Q: The target is an S-layer homology domain-containing protein from the Bacillus cereus group.

Target sequence: YGDGKYGPDDILTREQMAQVLTNAFKFKGTKTTKFADVDKNSWAYGAISALEENGVTIGTGGNMYSPQMHVTREAYSQFLYNSINVVEKKKPETKP

Starting minibinder: MKYSSKEIIEMIGMAAEYLYKKMTKKEELIQLSADLVDYLNNGNLSDEEVDEIVDRIREIIAQ

This is the structural model for those sequences.
Amino acid sequence: YGDGKYGPDDILTREQMAQVLTNAFKFKGTKTTKFADVDKNSWAYGAISALEENGVTIGTGGNMYSPQMHVTREAYSQFLYNSINVVEKKKPETKP
Amino acid sequence: MKYSSKEIIEMIGMAAEYLYKKMTKKEELIQLSADLVDYLNNGNLSDEEVDEIVDRIREIIAQ
């Protein structure tokens, strides 16, 4: 809601997923993204930049993130596994 | 169906938060939430199947 997103889409796009994962896994980004199709004025810029900086995503090829693309279940699963791996390497407090 | 598409997206986010916090039930949560993503894209589940998946995720994250 009120995220500045456009249209009535009730599907999960890659930019929405970037926000979901960044919030959930507490990823932070301080750098600009190298993806050519992500505008720095985009509402999702910070989230996409955070995923890129933390190594969660390499984009869809051709220096693109494809923020409006629907997330497939395979891509979603890969994003989750990547995020889990990043956190397990950084925060051993999730282990006793 | 008990859940709107927006509530389904919220549940996907809550599953991810639970994974971050607990790092348990990972395979089950990943599979359940991926099924919801697939549903959002393709409508490939009945109302009852969606409700069961969301309810199961809610049950897990309540632990």

All structures and binding effects discussed here are computed, not measured in a laboratory.

What happens when the binder takes E27F and D35W?

A: The result is a large predicted loss. In binder helix 2, E27 hydrogen-bonds to target Y81 and D35 forms a salt bridge with target R73. F27 finds no lasting partner, and W35 only grazes that arginine. Binder K26 also loses its salt bridge to target E88, and new contacts elsewhere apparently cannot compensate. The starting design remains the running best.

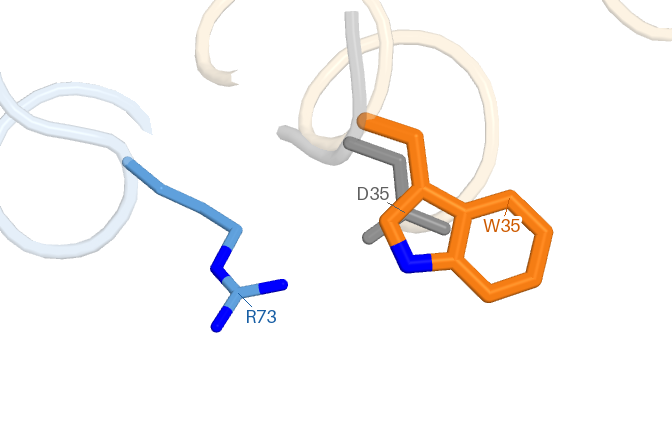
D35W is shown near target R73, with the old side chain gray, the new one orange and target residues blue. In every panel, a dashed line is a polar contact in that particular model; the text counts only contacts that most of the models share.

Q: What about S5K with L40K?

A: This variant is expected to be a much weaker binder. K5, in helix 1, gains a salt bridge with target D10, while K40, in helix 2, replaces a marginal contact with a hydrogen bond to the same aspartate's backbone. These contacts do not explain the loss, and neither mutation is kept.

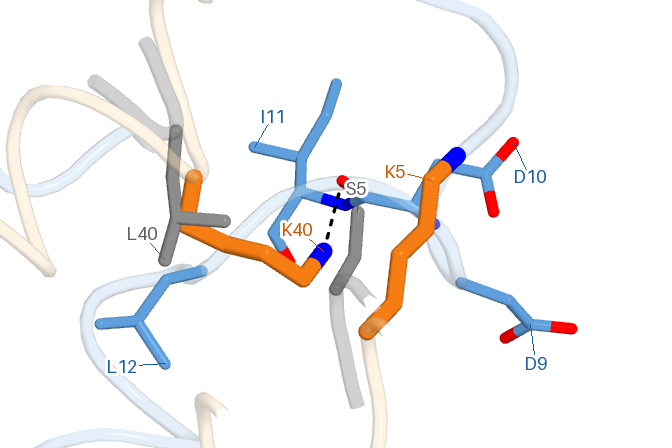
L40K and S5K appear beside target D9, D10, I11 and L12.

Q: How do L19M and I30M fare?

A: Together they are predicted to be neutral. Both methionines rest against target L80, as the original residues do, although position 30 lets go of target S77 and Y81. Other contacts come and go. This hydrophobic patch seems to tolerate flexible nonpolar replacements here, but the running best is unchanged.

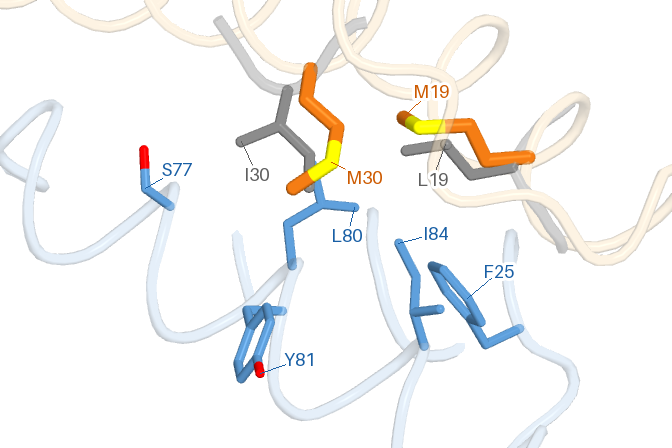
I30M and L19M are drawn with target F25, S77, L80, Y81 and I84.

Q: And S33H with D38E, both in helix 2?

A: They are predicted to weaken binding and are dropped. H33 retains the hydrogen bond to target Y76, and E38 the salt bridge to target R73. The longer side chains may nudge the helix, since binder I30 leaves target S77, but that is an inference.

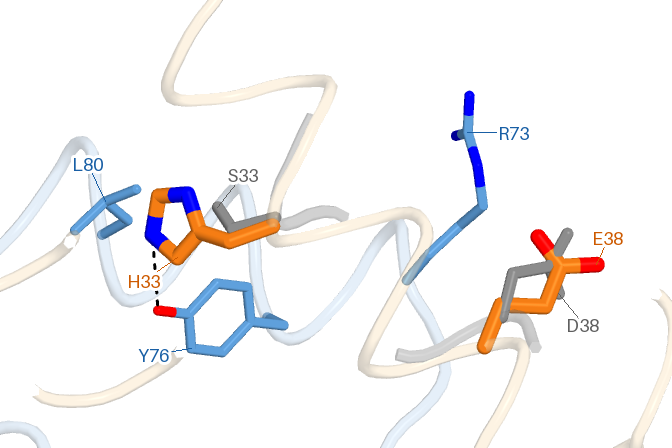
S33H and D38E are shown with target R73, Y76 and L80.

Q: What do G13I and S33T do?

A: They bring a predicted gain. In helix 1, G13 hardly reaches the target, whereas isoleucine lies against target V20. T33 keeps serine's hydrogen bond and packing with target Y76 while adding a methyl group. Binder L19 gains target I84, though binder I30 loses target Y81. Extra nonpolar burial may help, as may replacing a helical glycine, but neither mutation can be credited alone. Both enter the running best.

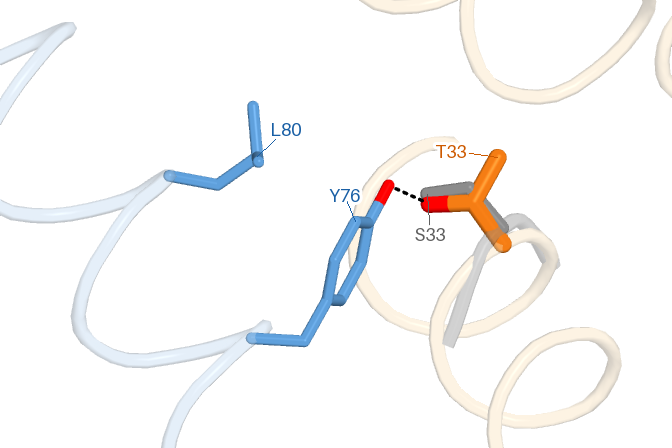
S33T appears next to target Y76 and L80.

Q: On that background, what about L19Y and D35R?

A: The calculation strongly disfavors them, and they are not kept. L19, in helix 1, normally sits against target L80 and I84, and D35 pairs with target R73. The variant cannot be placed reliably, so its contacts are unknown. Tyrosine may crowd the patch, and arginine would put like charges together.

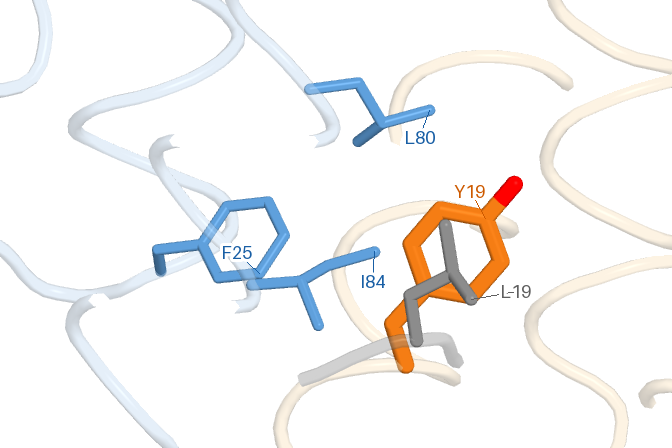
L19Y is drawn with target F25, L80 and I84.

Q: How does I13T with A34P compare?

A: It is predicted to be highly deleterious. T13 still meets target V20, and P34 keeps alanine's contacts with target R73 and Y76 while adding S77. However, binder T33 loses both its hydrogen bond and its packing with target Y76. Proline may distort helix 2, and threonine offers less nonpolar surface than isoleucine. The running best stands.

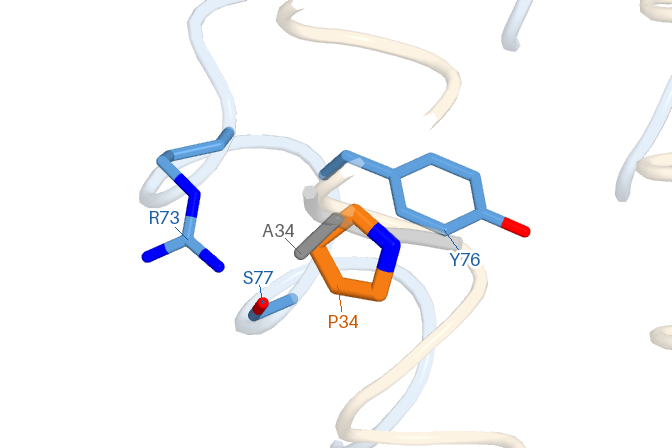
A34P is shown among target R73, Y76 and S77.

Q: What is the effect of K26R and T33Y?

A: A much weaker binder is expected, so both are set aside. Binder K26 lies along target I84 and pairs with target E88, while T33 hydrogen-bonds to target Y76. No dependable arrangement emerges for the variant. Arginine preserves the charge, so tyrosine's bulk is a plausible, unproven cause.

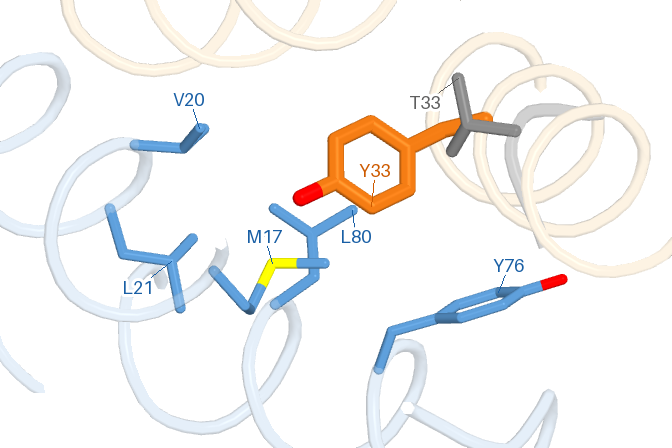
T33Y appears with target M17, V20, L21, Y76 and L80.

Q: And I30M together with N41M?

A: This gives a large predicted loss and is discarded. In helix 2 of the running best, I30 touches target S77, L80 and I84, and N41 hydrogen-bonds to the backbone of target V71. The new contacts are uncertain, but methionine cannot replace that amide's bonding. The earlier tolerance of I30M points toward N41M, although the background and partner mutation differ.

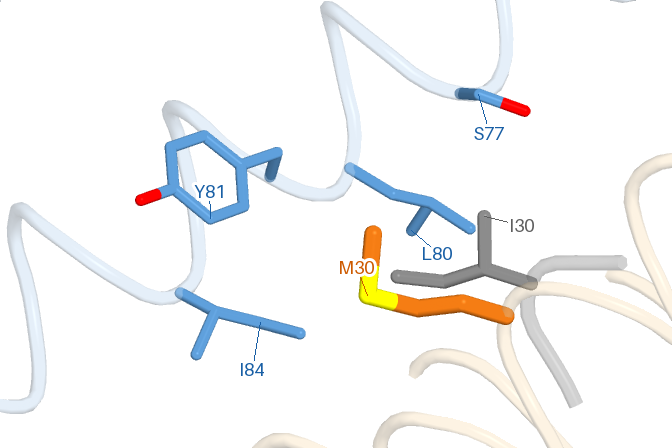
I30M is drawn beside target S77, L80, Y81 and I84.

Q: What comes of L40N and G43R?

A: The pair is predicted to strengthen binding. L40 merely brushes target D10 and I11, whereas N40 hydrogen-bonds to the backbone of D10, and binder S5 now does too. Binder I30 regains target Y81, while binder V37 loses target V71. Loop position 43 has no persistent contact before or after. A compact, neutral amide may suit the target's loop better than the earlier lysine, though an indirect contribution from R43 is possible. Both mutations join the running best.

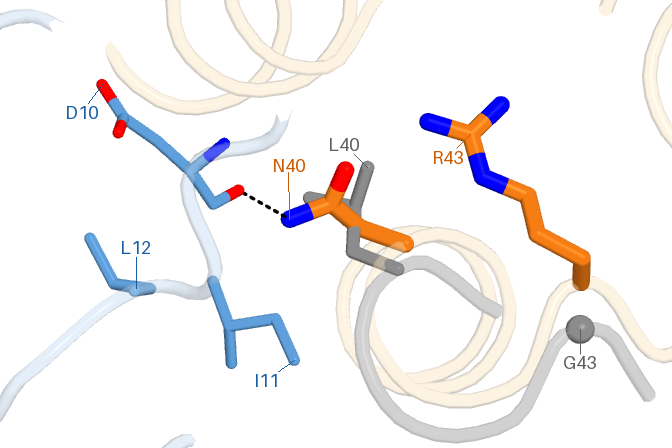
L40N and G43R are shown with target D10, I11 and L12.

Q: From there, how do L19Y and N40M perform?

A: They are strongly disfavored by the calculation. Y19 keeps target I84, trades L80 for F25 and hydrogen-bonds to E88. M40 touches target L12 but gives up the backbone bond to D10. Binder Y20, M23 and I30 all lose some packing, suggesting that tyrosine displaces its neighbors. Neither mutation is retained.

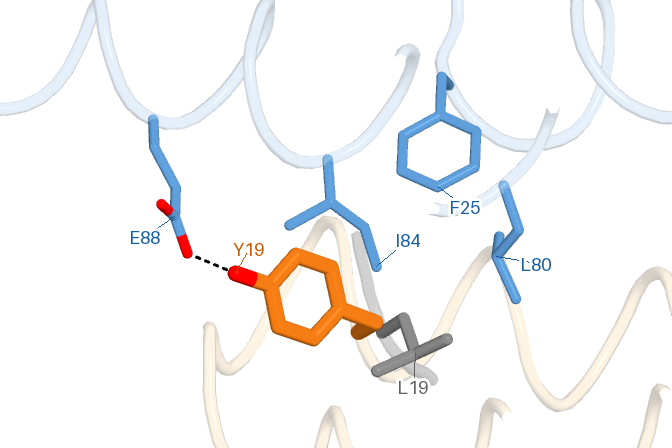
L19Y appears among target F25, L80, I84 and E88.

Q: What if the binder carries E10T and K26E?

A: Binding is predicted to weaken sharply, leaving the running best as it is. Position 10, in helix 1, loses only a glancing contact with target Y1. Position 26, in helix 2, loses both its packing against target I84 and its salt bridge with E88. Replacing that attraction with repulsion between glutamates is the likelier explanation.

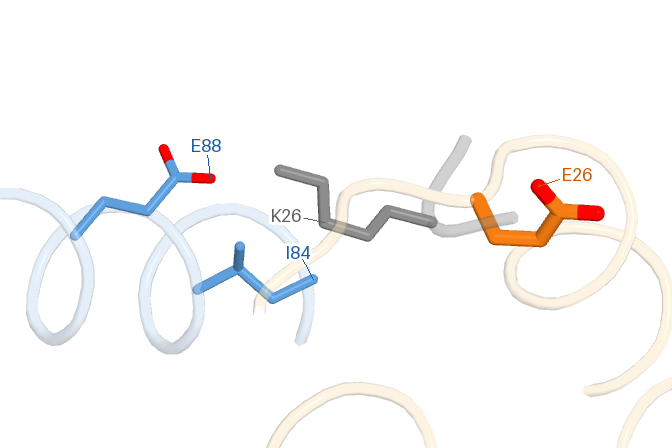
Binder K26E is shown beside target I84 and E88.

Q: What about K6R with T33D?

A: That variant shows a large predicted loss and is dropped. K6, in helix 1, has no stable target contact, while T33 both touches and hydrogen-bonds to target Y76. How the variant would sit is unclear, but burying aspartate's charge beside an aromatic ring would probably be costly.

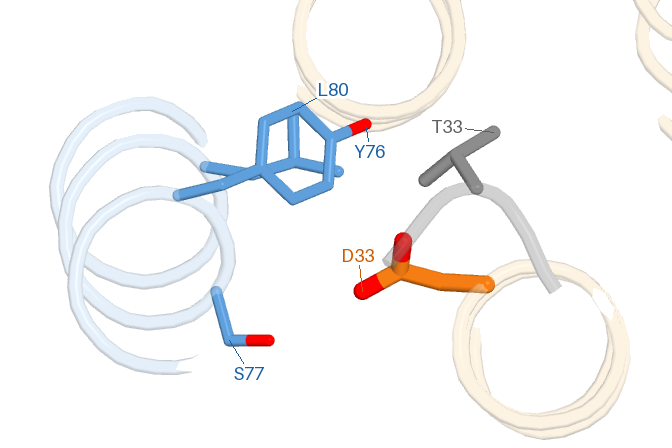
T33D is overlaid on the earlier design's pose, with target Y76, S77 and L80.

Q: And E17R with A34E?

A: The variant is expected to be a far weaker binder. R17, in helix 1, still touches target A24. E34 keeps alanine's contacts and adds a salt bridge to target R73 and a hydrogen bond to S77. Meanwhile, binder L19 loses target I84 and binder I30 loses target S77. Fitting glutamate into this close contact may cost more than its bonds return, though E17R could contribute. The running best stays.

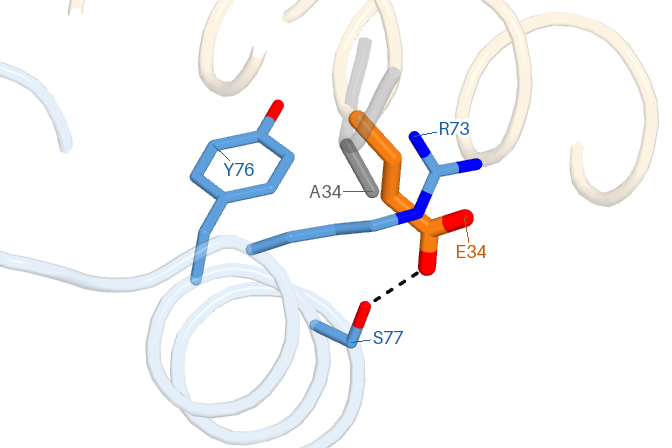
A34E is drawn with target R73, Y76 and S77.

Q: How do M1T and I12E turn out?

A: They are predicted to be very deleterious, and neither is kept. The binder's terminal M1 only skims target D9, but I12, in helix 1, rests on target Y76. The variant has no trustworthy placement. Swapping a hydrophobic partner of that ring for a carboxylate is the more plausible problem.

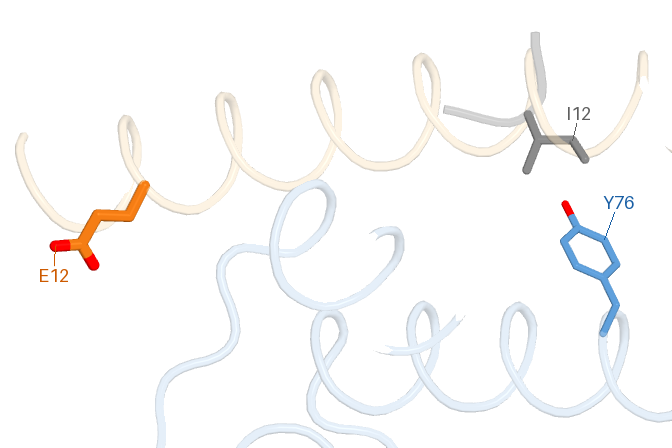
I12E is superimposed on the earlier design's pose near target Y76.

Q: What about S5A and K6A?

A: They are predicted to be neutral. A5 stays against target D10 but lacks serine's hydrogen bond to its backbone, and position 6 has no lasting target partner either way. That bond and the lysine's charge therefore seem to matter little, unless their effects cancel. The running best keeps S5 and K6.

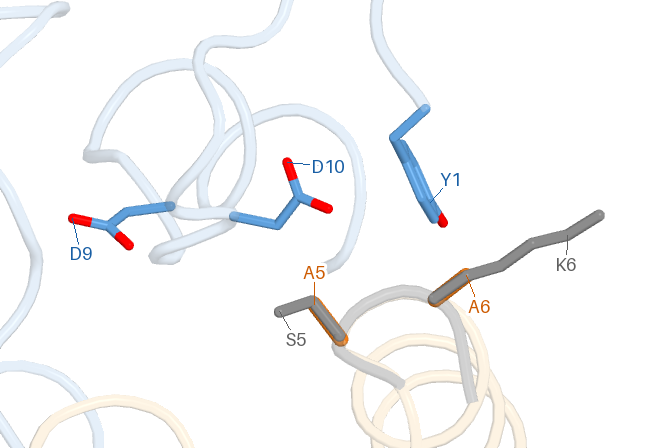
S5A and K6A appear with target Y1, D9 and D10.

Q: What happens with I12W and I13F?

A: The calculation heavily disfavors this variant, and it is set aside. W12 keeps target Y76 and also reaches target L12, while F13 moves off target V20 and onto N23 and A24. Binder A16 and V37 gain contacts too, so the loss has no clear explanation in the contacts. The large rings may simply fit this surface less well than the isoleucines.

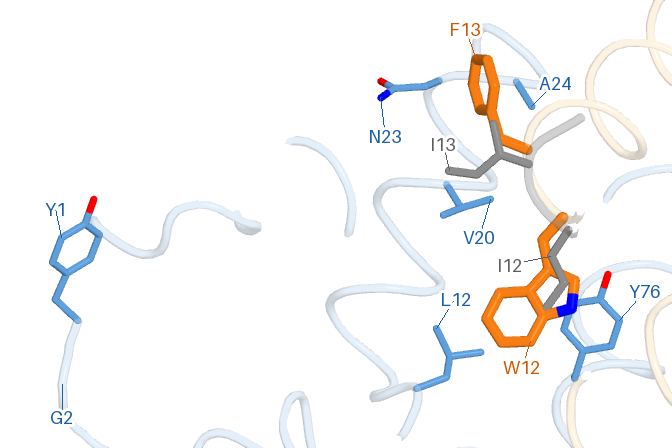
I13F and I12W are shown with target Y1, G2, L12, V20, N23, A24 and Y76.

Q: How does A16R with D35Y fare?

A: It is predicted to weaken binding greatly, and neither mutation is carried forward. A16, in helix 1, lightly meets target A24 and F25, while D35 forms its salt bridge with target R73. The variant's position on the target is unresolved. Arginine may be too long and polar for that nonpolar spot, and tyrosine removes a negative charge facing R73, so either could be responsible.

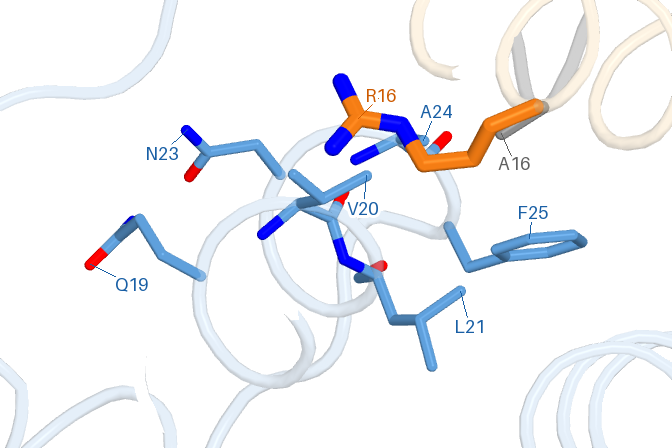
A16R is laid over the earlier design's pose, with target Q19, V20, L21, N23, A24 and F25.

Q: And L19V with Y20E?

A: They produce a large predicted loss and are not kept. In helix 1, the shorter V19 holds on to target I84 but no longer reaches L80. Y20 spreads across target A24, F25, K26 and V87, whereas E20 retains only A24 and F25 and forms no salt bridge with the target's lysine. Both mutations reduce nonpolar coverage, which probably accounts for the result.

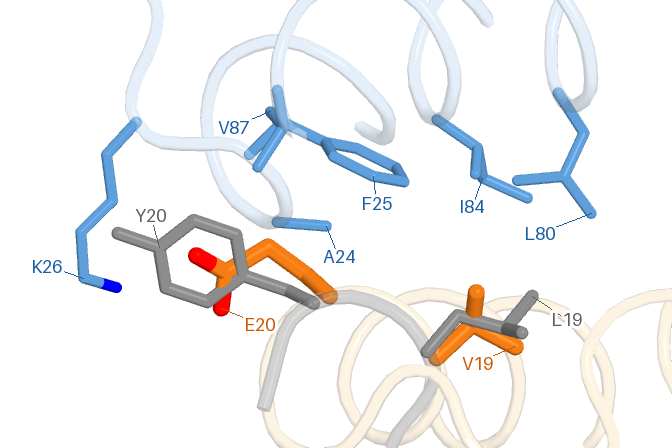
Y20E and L19V are drawn with target A24, F25, K26, L80, I84 and V87.

Q: Which design is best overall?

A: It is the variant carrying G13I, S33T, L40N and G43R. It is expected to be a much stronger binder than the starting design, and its interface is predicted with confidence.

Final sequence: MKYSSKEIIEMIIMAAEYLYKKMTKKEELIQLTADLVDYNNNRNLSDEEVDEIVDRIREIIAQ

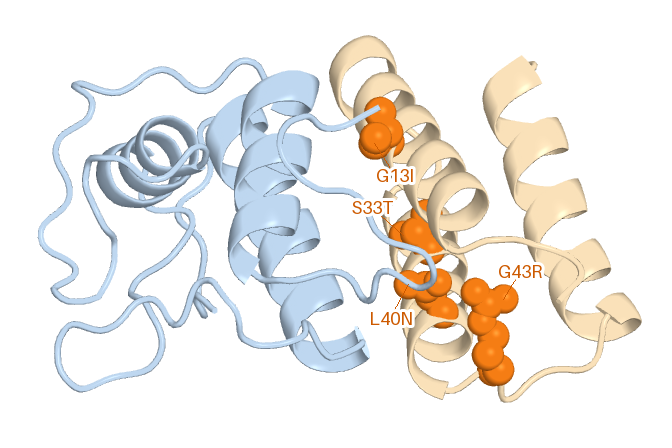
The whole final complex is shown with the target pale blue, the binder pale orange and the side chains that differ from the start as orange spheres.

Q: What does this target want from a binder?

A: The predictions favor a closely fitted nonpolar core. Binder I12 and I13 cover target Y76 and V20, and binder Y20 lies across target A24, F25, K26 and V87. Binder L19, M23 and I30 cover the patch around target L80 and I84. Next to target Y76, small side chains are preferred: a hydrogen-bonding threonine at 33 and alanine at 34.

Around that core, they favor complementary charges and compact amides. Lysine at binder position 26 pairs with target E88, aspartates at 35 and 38 pair with target R73, and asparagines at 40 and 41 bond to the target backbone at D10 and V71. Binder positions 5 and 6 tolerate alanine.

Because the mutations come in pairs, individual effects remain inferences. Still, the predictions argue against aromatic bulk at 12, 13, 19 or 33, charges inside the core, proline at 34, and removing or reversing the charges that face target R73 and E88. An added contact is not enough for a predicted gain, particularly when it disturbs the packing around it.